# Nanobody variants against a Microbacteriaceae SH3 domain-containing protein

Target, an SH3 domain-containing protein from Microbacteriaceae: MRRATLTHTYQSPTGSPLQLRRGDTVHVGSADHPRPGFEFVLTADGHGWVPTRHLTNDRPAAVIRFAYDTTELDATIGDRITVIVDDPHVGQSWCRTPDGREGWLPRDILG

Starting nanobody (VHH), numbered sequentially along the chain: EVQLVESGGGVVQPGGSLRLSCVASRISSKLKLMAWYRQTPGNQRDWLATISRKGYTFYADSVKGRFTVSRDNAKNTVYLQMNSLRPEDTALYYCRDMIRGYWGQGTLVTVSS

Structure prediction before any mutation:
Amino acid sequence: MRRATLTHTYQSPTGSPLQLRRGDTVHVGSADHPRPGFEFVLTADGHGWVPTRHLTNDRPAAVIRFAYDTTELDATIGDRITVIVDDPHVGQSWCRTPDGREGWLPRDILG
Amino acid sequence: EVQLVESGGGVVQPGGSLRLSCVASRISSKLKLMAWYRQTPGNQRDWLATISRKGYTFYADSVKGRFTVSRDNAKNTVYLQMNSLRPEDTALYYCRDMIRGYWGQGTLVTVSS
């Protein structure tokens, strides 16, 4: 684990995060604006963006290969953040705030 | 095991409309991520539309603007509204539980003069 200070304020997209487990079935769809390294999926409970490497190759239904939490943090420039896991494939890091909230932040704003 | 039951198929003229329904055989078995497919001669099932429990939807390009998937969770039912029907829409229509992998028996739609 390492500490970082945000170089920018970040507001996460609105919506409900998904908690996807190995073996979950999702429907892989297309979206108007692709995100490199991600697929847009529908689940029973909602929708979200999941790293392509976390999915089997089957379409339109795919299975989650590795658990994935879509939660993103809101954070303010200058916040002290603990970086727990880096994911350079998709440019994000799983972080913890001082008040104990956890989620993804863009790697390029972590100082 | 949950059985899915499609209904609402029939014979309709080109330009007409039909509404298909899909319900689970047991009321305790709530429908989750549900899809509509159709099968034409040649034994191939084509995906048409998918709807999540909360109502978010995807459509195949071939039916966008003509078909609408919807649901009524109080009735544990998923619908496919089909408008502007064409002879090439003639097919056996299935609903599918995408999570559990179940298929219904199908309901036949015939579009002809």
């Amino acid at each position: 684990m390492r500490r970082a200070t945000l170089t920018h304020t970040y507001q996460s997209p609105t919506g409900s995060p998904l908690q996807l487990r190995r073996g979950d079935t999702v429907h892989v769809g297309s979206a108007d604006h692709p995100r490199p390294g991600f697929e847009f999926v529908l689940t029973a409970d909602g929708h979200g963006w999941v790293p392509t490497r976390h999915l089997t190759n089957d379409r339109p239904a795919a299975v989650i290969r590795f658990a994935y939490d879509t939660t993103e943090l809101d954070a303010t420039i200058g916040d002290r953040i603990t970086v727990i896991v880096d994911d350079p494939h998709v440019g994000q890091s799983w972080c913890r705030t001082p008040d104990g909230r956890e989620g993804w932040l863009p790697r390029d704003i972590l100082g | 095991e949950v059985q899915l039951v499609e209904s609402g198929g029939g014979v309709v003229q080109p330009g007409g409309s039909l509404r298909l329904s899909c319900v689970a055989s047991r009321i305790s078995s709530k429908l989750k991520l549900m899809a509509w497919y159709r099968q034409t001669p040649g034994n191939q099932r084509d995906w048409l539309a998918t709807i999540s429990r909360k109502g978010y939807t995807f459509y195949a390009d071939s039916v966008k603007g003509r078909f609408t998937v919807s649901r009524d969770n109080a009735k544990n039912t998923v619908y496919l509204q089909m408008n502007s029907l064409r002879p090439e829409d003639t097919a056996l229509y299935y609903c599918r539980d995408m999570i559990r992998g179940y298929w219904g028996q199908g309901t036949l739609v015939t579009v002809s003069s």

All structures and effects on binding were computed, not measured.

## 1. Arg53→Thr + Met98→Leu

In the starting design, the first reference, CDR2 residue Arg53 formed a salt bridge with target Asp45 and a backbone-to-backbone hydrogen bond with target Ala44. Met98, in CDR3, rested against the target's His27 and Ala61.

The variant was computed to be unfavorable and was dropped. It had no reliable binding pose, so there were no new contacts to explain the result, and neither substitution could be blamed individually.

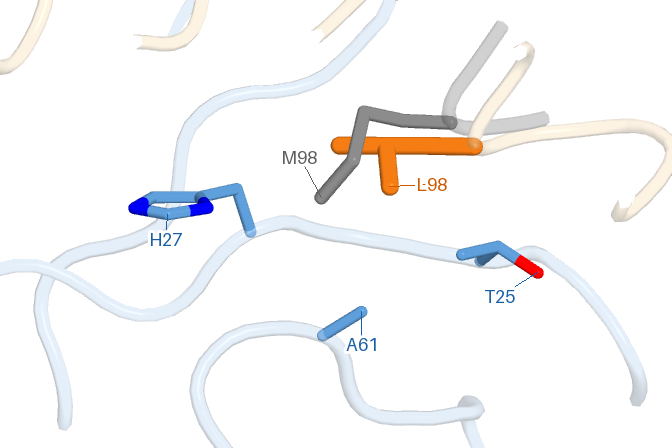
Met98→Leu near target Thr25, His27 and Ala61, with the old side chain in gray, the new one in orange and target residues in blue. In every panel, a dashed line is a polar contact in that particular model; some don't hold up in repeat predictions, and the text doesn't count them.

## 2. Ser52→Asn + Arg53→Thr

Ser52, in CDR2, only grazed the target loop at Thr43 and Ala44. Its neighbor Arg53 held the same loop through Ala44 and Asp45.

This pair was computed to be strongly favorable and became the reference. Asn52 hydrogen-bonded to the backbone of target Thr43 and Gly46 and packed against Ala44. Thr53 gave up the salt bridge but kept the backbone-to-backbone bond and added a side-chain bond to the Ala44 backbone. Elsewhere, binder Tyr56 gained a hydrogen bond to target His47, while binder Leu33 lost contact with target Leu42.

Short polar side chains probably suited this loop because they could pair with its exposed backbone while giving up little flexibility. Thr53 had brought no gain alongside Leu98, which pointed toward Asn52, although neither substitution was tested alone.

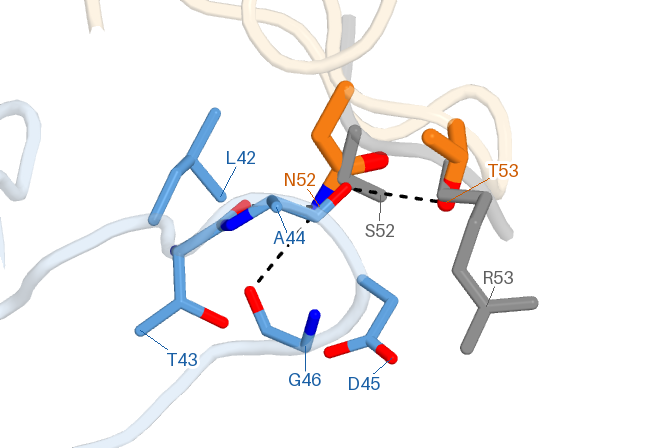
Ser52→Asn + Arg53→Thr beside target Leu42, Thr43, Ala44, Asp45 and Gly46.

## 3. Ser29→Tyr + Tyr56→Leu

The binder's Ser29, in CDR1, had no persistent contact with the target. Tyr56, in CDR2, lay against target Leu42 and His47 and hydrogen-bonded to the histidine.

The computed effect was roughly neutral, and the reference stood. Tyr29 also stayed clear of the target. Leu56 preserved the packing without the hydrogen bond, suggesting that covering this patch mattered more than the tyrosine hydroxyl did.

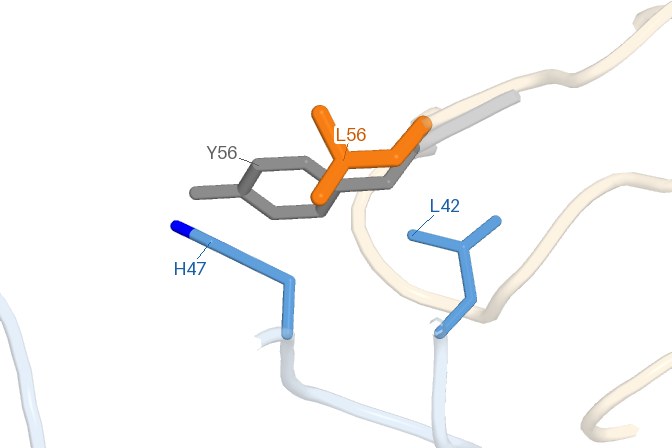
Tyr56→Leu next to target Leu42 and His47.

## 4. Leu33→Arg + Thr53→Ser

Leu33, in CDR1, packed against target Thr43, and binder Thr53 was hydrogen-bonded to the backbone of target Ala44.

Together the substitutions were computed to be strongly unfavorable, leaving the reference unchanged. No dependable pose emerged. Serine retained a hydroxyl but lacked threonine's methyl group, whereas arginine brought length and charge to a small packing site. The latter seemed the more disruptive change.

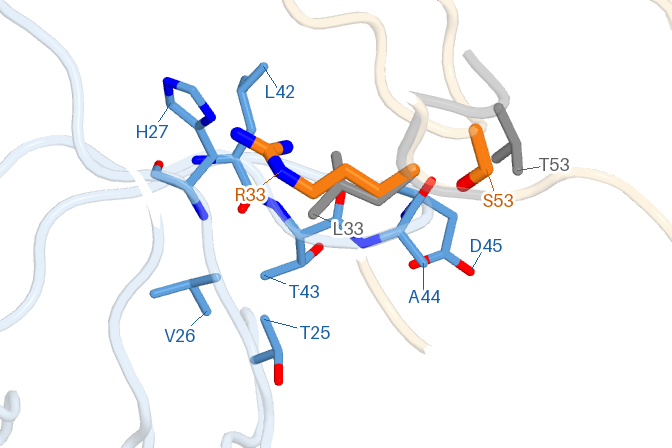
Leu33→Arg + Thr53→Ser, superimposed on the reference pose near target Thr25 to His27 and Leu42 to Asp45.

## 5. Asn52→His + Phe58→Ile

The amide of binder Asn52 bonded to the backbone of target Thr43 and Gly46. Phe58, also in CDR2, covered a broad target surface made of His27, Val28, Gly29, Phe40 and Leu42.

The variant was set aside after being computed to be highly unfavorable, with no well-defined pose. A histidine ring may have been unable to reproduce the amide's bonding geometry, and isoleucine, which branches close to the backbone, may have covered the surface poorly.

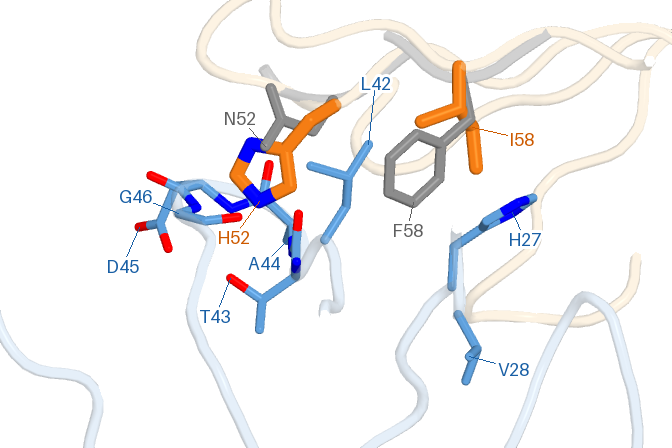
Asn52→His + Phe58→Ile, overlaid on the reference pose with target His27, Val28 and Leu42 to Gly46.

## 6. Thr50→Trp + Ile99→Ser

Thr50, in CDR2, both packed against and hydrogen-bonded to target His27. Ile99, in CDR3, made only glancing contact with target Thr25 and Ala44.

A strongly unfavorable effect was computed, and neither substitution was kept. The binder could not be placed reliably. Tryptophan probably crowded His27 while removing its hydroxyl partner, though the loss of a nonpolar side chain at binder position 99 could have contributed.

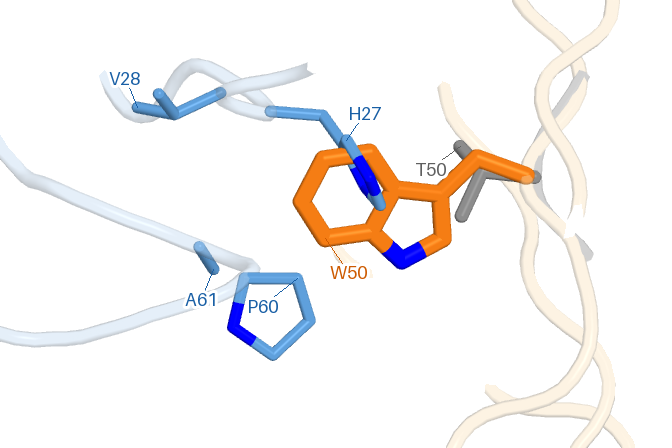
Thr50→Trp, placed on the reference pose near target His27, Val28, Pro60 and Ala61.

## 7. Asn52→Asp + Phe58→Val

Binder Asn52 bridged the target backbone at Thr43 and Gly46, while the ring of binder Phe58 spanned the surface from target His27 to Leu42.

This combination was computed to be very unfavorable and was discarded, having yielded no trustworthy pose. Aspartate matches asparagine in shape but cannot normally donate a side-chain hydrogen bond, and its charge may have been repelled by target Asp45. Valine also offered much less packing surface than phenylalanine.

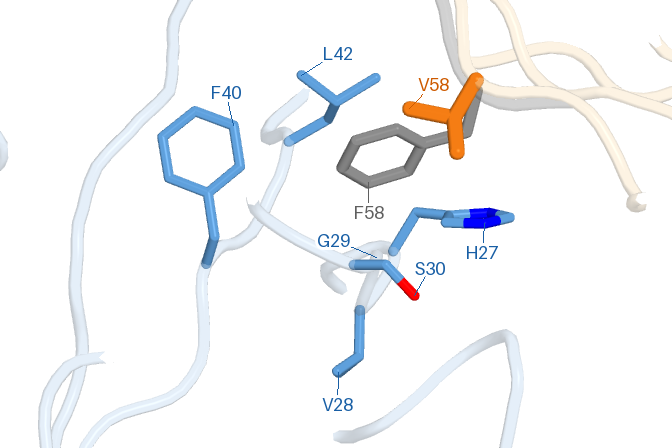
Phe58→Val, superimposed on the reference pose with target His27 to Ser30, Phe40 and Leu42.

## 8. Leu33→Val + Phe58→Ala

The binder's Leu33 touched target Thr43, and its Phe58 lay over the patch that included target His27, Phe40 and Leu42.

Shortening both was computed to be strongly unfavorable, so the reference remained. The pose was uncertain. Since both replacements were still nonpolar, the likely problem was insufficient reach and volume at one or both sites.

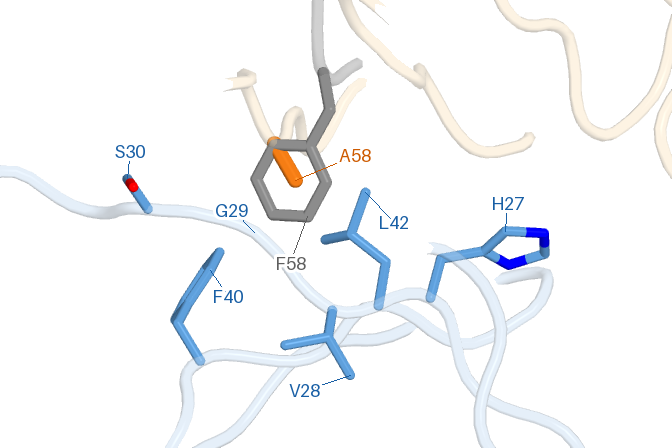
Phe58→Ala beside target His27 to Ser30, Phe40 and Leu42.

## 9. Leu33→Asn + Phe58→Asn

The same binder positions received small amides in place of Leu33, which met target Thr43, and Phe58, which met the surface around target Phe40 and Leu42.

The computed outcome was highly unfavorable, without a credible pose, and the variant was dropped. Asparagine is costly to remove from water unless it finds hydrogen-bond partners, and it may have been too short to find them here.

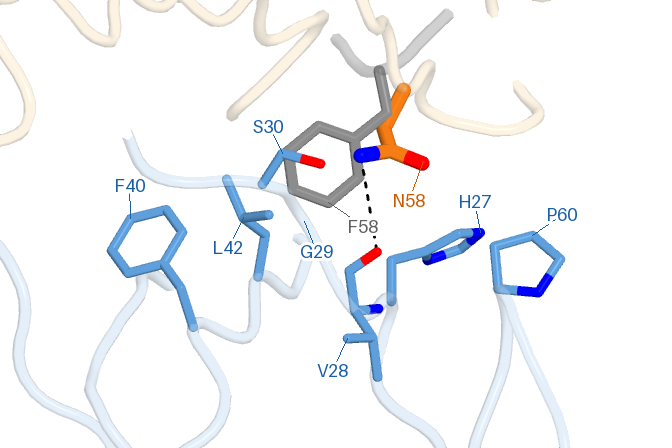
Phe58→Asn near target His27 to Ser30, Phe40, Leu42 and Pro60.

## 10. Leu33→Asn + Thr57→Ser

Binder Leu33 rested on target Thr43, whereas Thr57, in CDR2, merely brushed target Leu42.

This variant was also computed to be strongly unfavorable and was not retained. No reliable pose was found even with binder Phe58 intact. Because Thr57→Ser was a conservative change at a marginal contact, the result suggested that position 33 depended on leucine's nonpolar bulk.

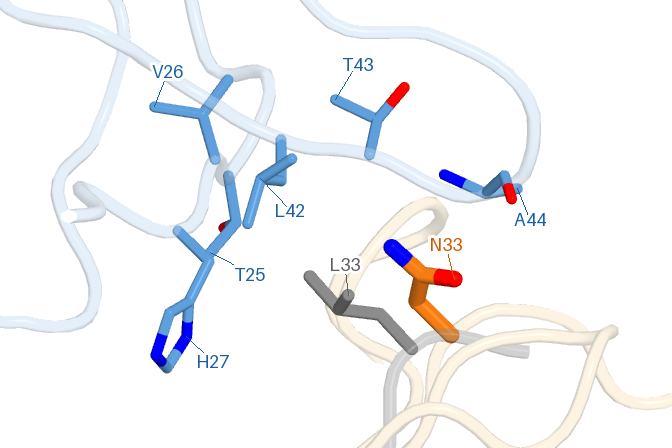
Leu33→Asn with target Thr25 to His27 and Leu42 to Ala44.

## 11. Thr50→Leu + Asn52→Lys

Both original residues were polar anchors in CDR2, with Thr50 bonded to target His27 and Asn52 to the backbone of target Thr43 and Gly46.

Replacing them was computed to be very unfavorable, and the reference held. The variant lacked a convincing pose. Leucine could not hydrogen-bond to the histidine, and lysine was probably too long to take the amide's place, even with the acidic target Asp45 nearby.

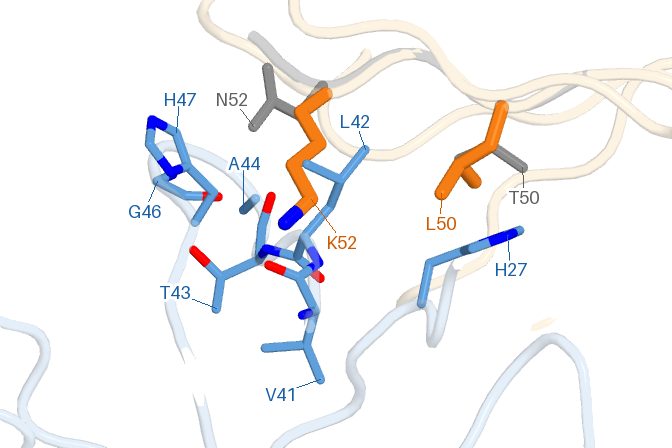
Thr50→Leu + Asn52→Lys, overlaid on the reference pose with target His27, Val41 to Ala44, Gly46 and His47.

## 12. Leu33→Ala + Met98→His

In the reference, Leu33 of CDR1 packed against target Thr43, and Met98 of CDR3 against target Ala61.

The pair was discarded, its computed effect being strongly unfavorable and its pose unresolved. Alanine may have left a gap beside Thr43, while a rigid, polar histidine may have been a poor partner for the methyl group of Ala61.

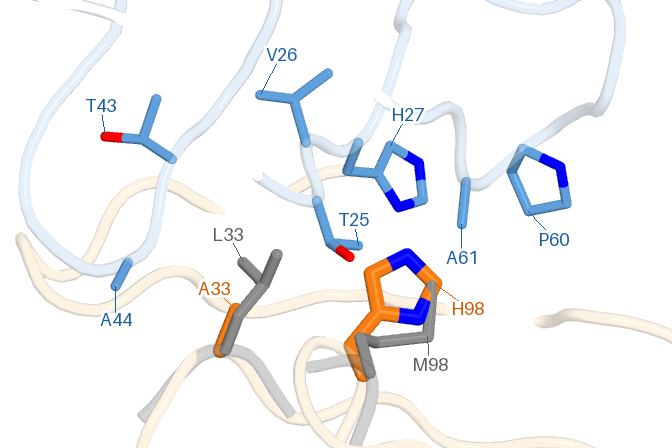
Leu33→Ala + Met98→His, placed on the reference pose near target Thr25 to His27, Thr43, Ala44, Pro60 and Ala61.

## 13. Leu33→Tyr + Met98→Thr

Here binder Leu33, against target Thr43, was enlarged, and binder Met98, against target Ala61, was shortened.

These changes were computed to be highly unfavorable and were not carried forward. Again no dependable pose appeared. Tyrosine may have been too bulky, which together with the earlier variants would imply a narrow size preference at position 33. Threonine may also have fallen short of Ala61.

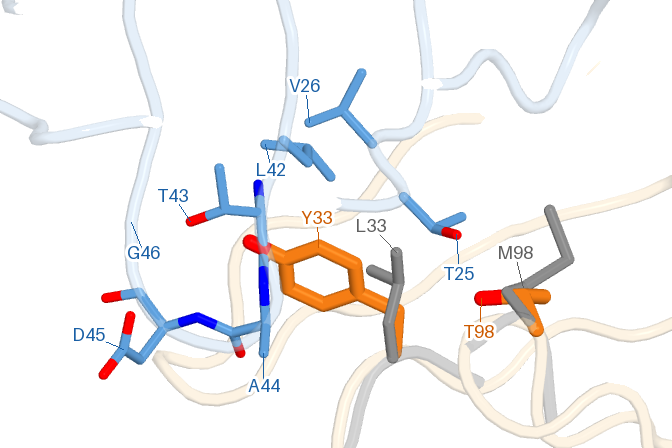
Leu33→Tyr + Met98→Thr, superimposed on the reference pose with target Thr25, Val26 and Leu42 to Gly46.

## 14. Phe58→Leu + Ile99→Val

Binder Phe58 contacted target His27, Val28, Gly29, Phe40 and Leu42. Binder Ile99 lightly touched target Thr25 and Ala44.

The variant was computed to be about neutral and did not displace the reference. Leu58 kept the contacts with His27, Gly29 and Leu42 but lost Val28 and Phe40, and Val99 still grazed Thr25. An aromatic ring therefore appeared dispensable at position 58. The earlier losses involving that position might have reflected side-chain shape or the accompanying substitutions at 33 and 52.

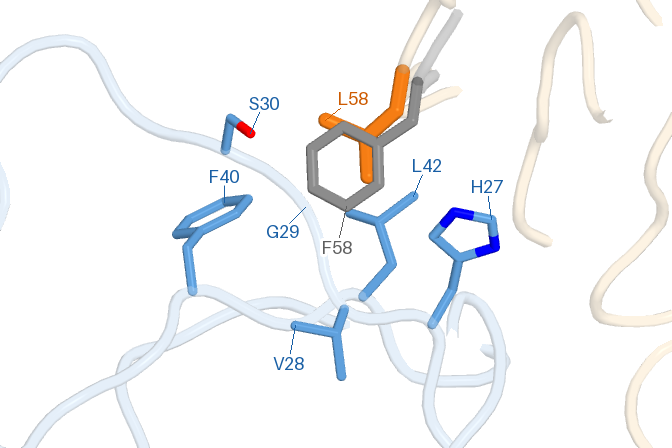
Phe58→Leu against target His27 to Ser30, Phe40 and Leu42.

## 15. Phe58→Gln + Met98→Leu

Binder Phe58 covered target His27 to Gly29, Phe40 and Leu42 without any hydrogen bond, and binder Met98 leaned on target Ala61.

Computed to be favorable, this variant became the reference. Gln58 maintained the packing on His27, Gly29, Phe40 and Leu42, lost Val28, and formed a hydrogen bond to the backbone of target Ser30. Leu98 preserved the Ala61 contact.

Glutamine was apparently long enough to lie across the patch and present its amide to the adjoining loop. That offered a plausible explanation, but Leu98 could have shared in the gain. Its presence here also showed that the outcome of variant 1 was no general verdict on leucine at that position.

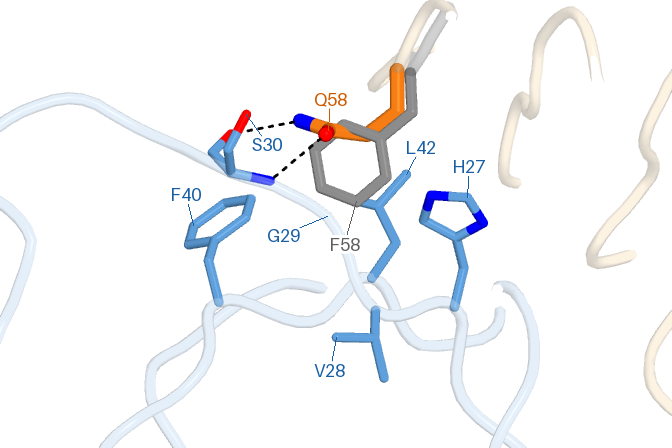
Phe58→Gln beside target His27 to Ser30, Phe40 and Leu42.

## 16. Thr50→Asp + Asn52→Tyr

Binder Thr50 still bonded to target His27, and binder Asn52 to the backbone of target Thr43 and Gly46.

The substitutions were computed to be strongly unfavorable, gave no reliable pose and were dropped. Aspartate can pair with histidine, but burying its charge may have been costly. Tyrosine was probably too large for the space where the amide met the loop.

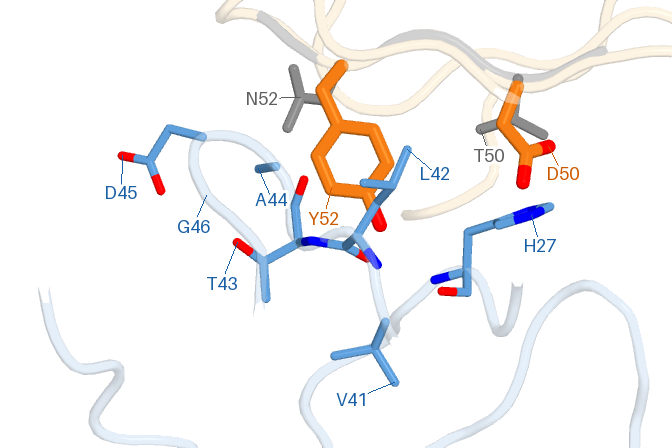
Thr50→Asp + Asn52→Tyr, overlaid on the reference pose with target His27 and Val41 to Gly46.

## 17. Lys54→Arg + Gln58→Phe

Lys54, in CDR2, lay against target Asp45. Binder Gln58 combined packing around target Phe40 and Leu42 with its bond to the backbone of target Ser30.

An unfavorable effect was computed, so the reference was retained. Arg54 packed against Asp45 much as lysine had. Phe58 regained target Val28 but lost the Ser30 bond. With Leu98 still present, this supported a real contribution from Gln58, although a penalty from arginine could not be excluded.

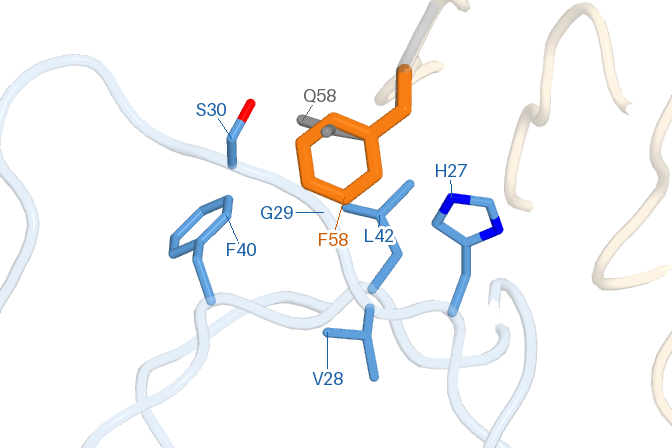
Gln58→Phe near target His27 to Ser30, Phe40 and Leu42.

## 18. Leu33→Gln + Leu98→Ile

In the current reference, binder Leu33 packed against target Val26 as well as Thr43. Binder Leu98 contacted target Ala61.

The variant was computed to be very unfavorable and was set aside, with no well-defined pose. Glutamine's polar tip probably suited the Val26 and Thr43 site poorly, consistent with the other replacements of Leu33. Isoleucine's different branching could also have disturbed the fit at position 98.

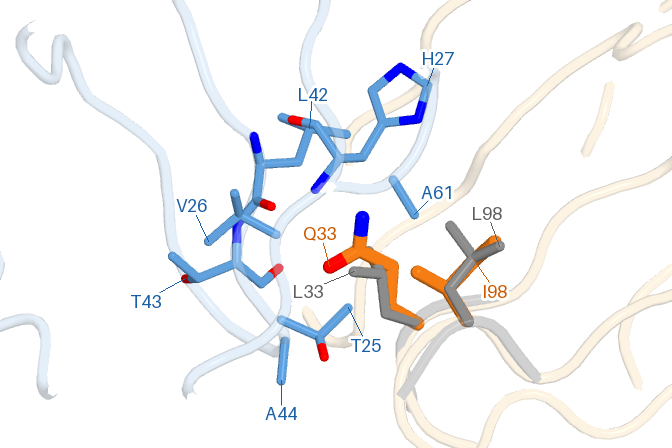
Leu33→Gln + Leu98→Ile, placed on the reference pose with target Thr25 to His27, Leu42 to Ala44 and Ala61.

## 19. Lys54→His + Thr57→Lys

Within CDR2, Lys54 packed against target Asp45, and Thr57 skimmed target Leu42.

Essentially no change was computed, and the reference stayed. His54 kept the packing and added a hydrogen bond to the Asp45 backbone, while Lys57 remained a marginal contact. Binder Lys32 also came to rest on target Ala44, and binder Thr53 bonded to Asp45. The contacts did not explain why these additions brought no net gain.

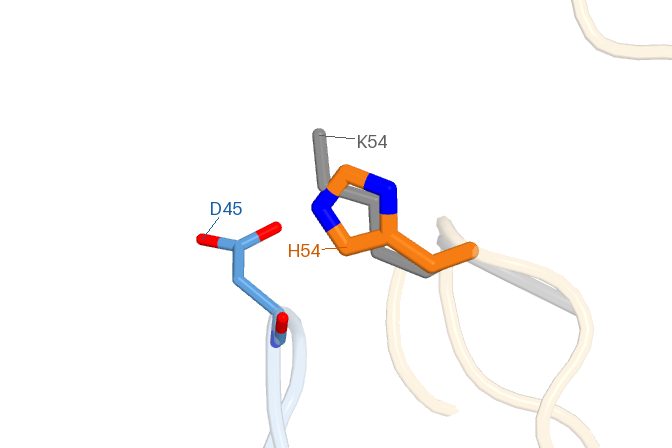
Lys54→His next to target Asp45.

## The resulting design

The best design was variant 15, carrying Ser52→Asn + Arg53→Thr + Phe58→Gln + Met98→Leu. It was computed to be far more favorable than the starting nanobody, and its interface was predicted with confidence.

Final sequence: EVQLVESGGGVVQPGGSLRLSCVASRISSKLKLMAWYRQTPGNQRDWLATINTKGYTQYADSVKGRFTVSRDNAKNTVYLQMNSLRPEDTALYYCRDLIRGYWGQGTLVTVSS

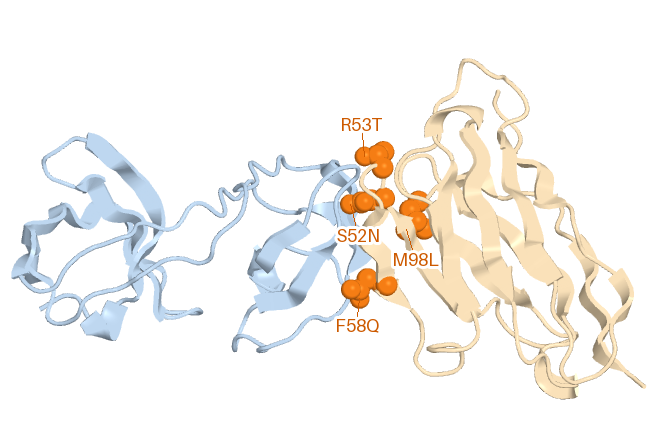
The whole final complex, with the target in pale blue, the binder in pale orange and side chains that differ from the start as orange spheres.

## What the predictions favored at this target

Because substitutions came in pairs, the preferences at individual positions remained inferences. CDR2 carried most of the modelled interface. At the target loop from Thr43 to Gly46, the predictions favored short polar side chains that bonded to the backbone, namely binder Asn52 and Thr53, in a combination that outperformed the original with its salt bridge to Asp45. Every variant placing a charged or ring-bearing residue at position 52 fared much worse.

On the target's strands, His27 was best served by the small, neutral hydroxyl of binder Thr50, with framework Trp47 packing against His27 and Pro60. Binder position 58 called for enough length to cover target His27, Gly29 and Leu42. Phenylalanine and leucine served, and glutamine, which also reached the Ser30 backbone, appeared best. Either tyrosine or leucine at binder position 56 could cover target Leu42 and His47.

The predictions also favored keeping binder Leu33 against target Val26 and Thr43, and leucine or methionine at binder position 98 against target Ala61. Binder positions 29, 54, 57 and 99 accepted some change without benefit. The changes to avoid were replacing Leu33 or Asn52, adding bulk or charge at position 50, and placing short or β-branched side chains at 58 or 98.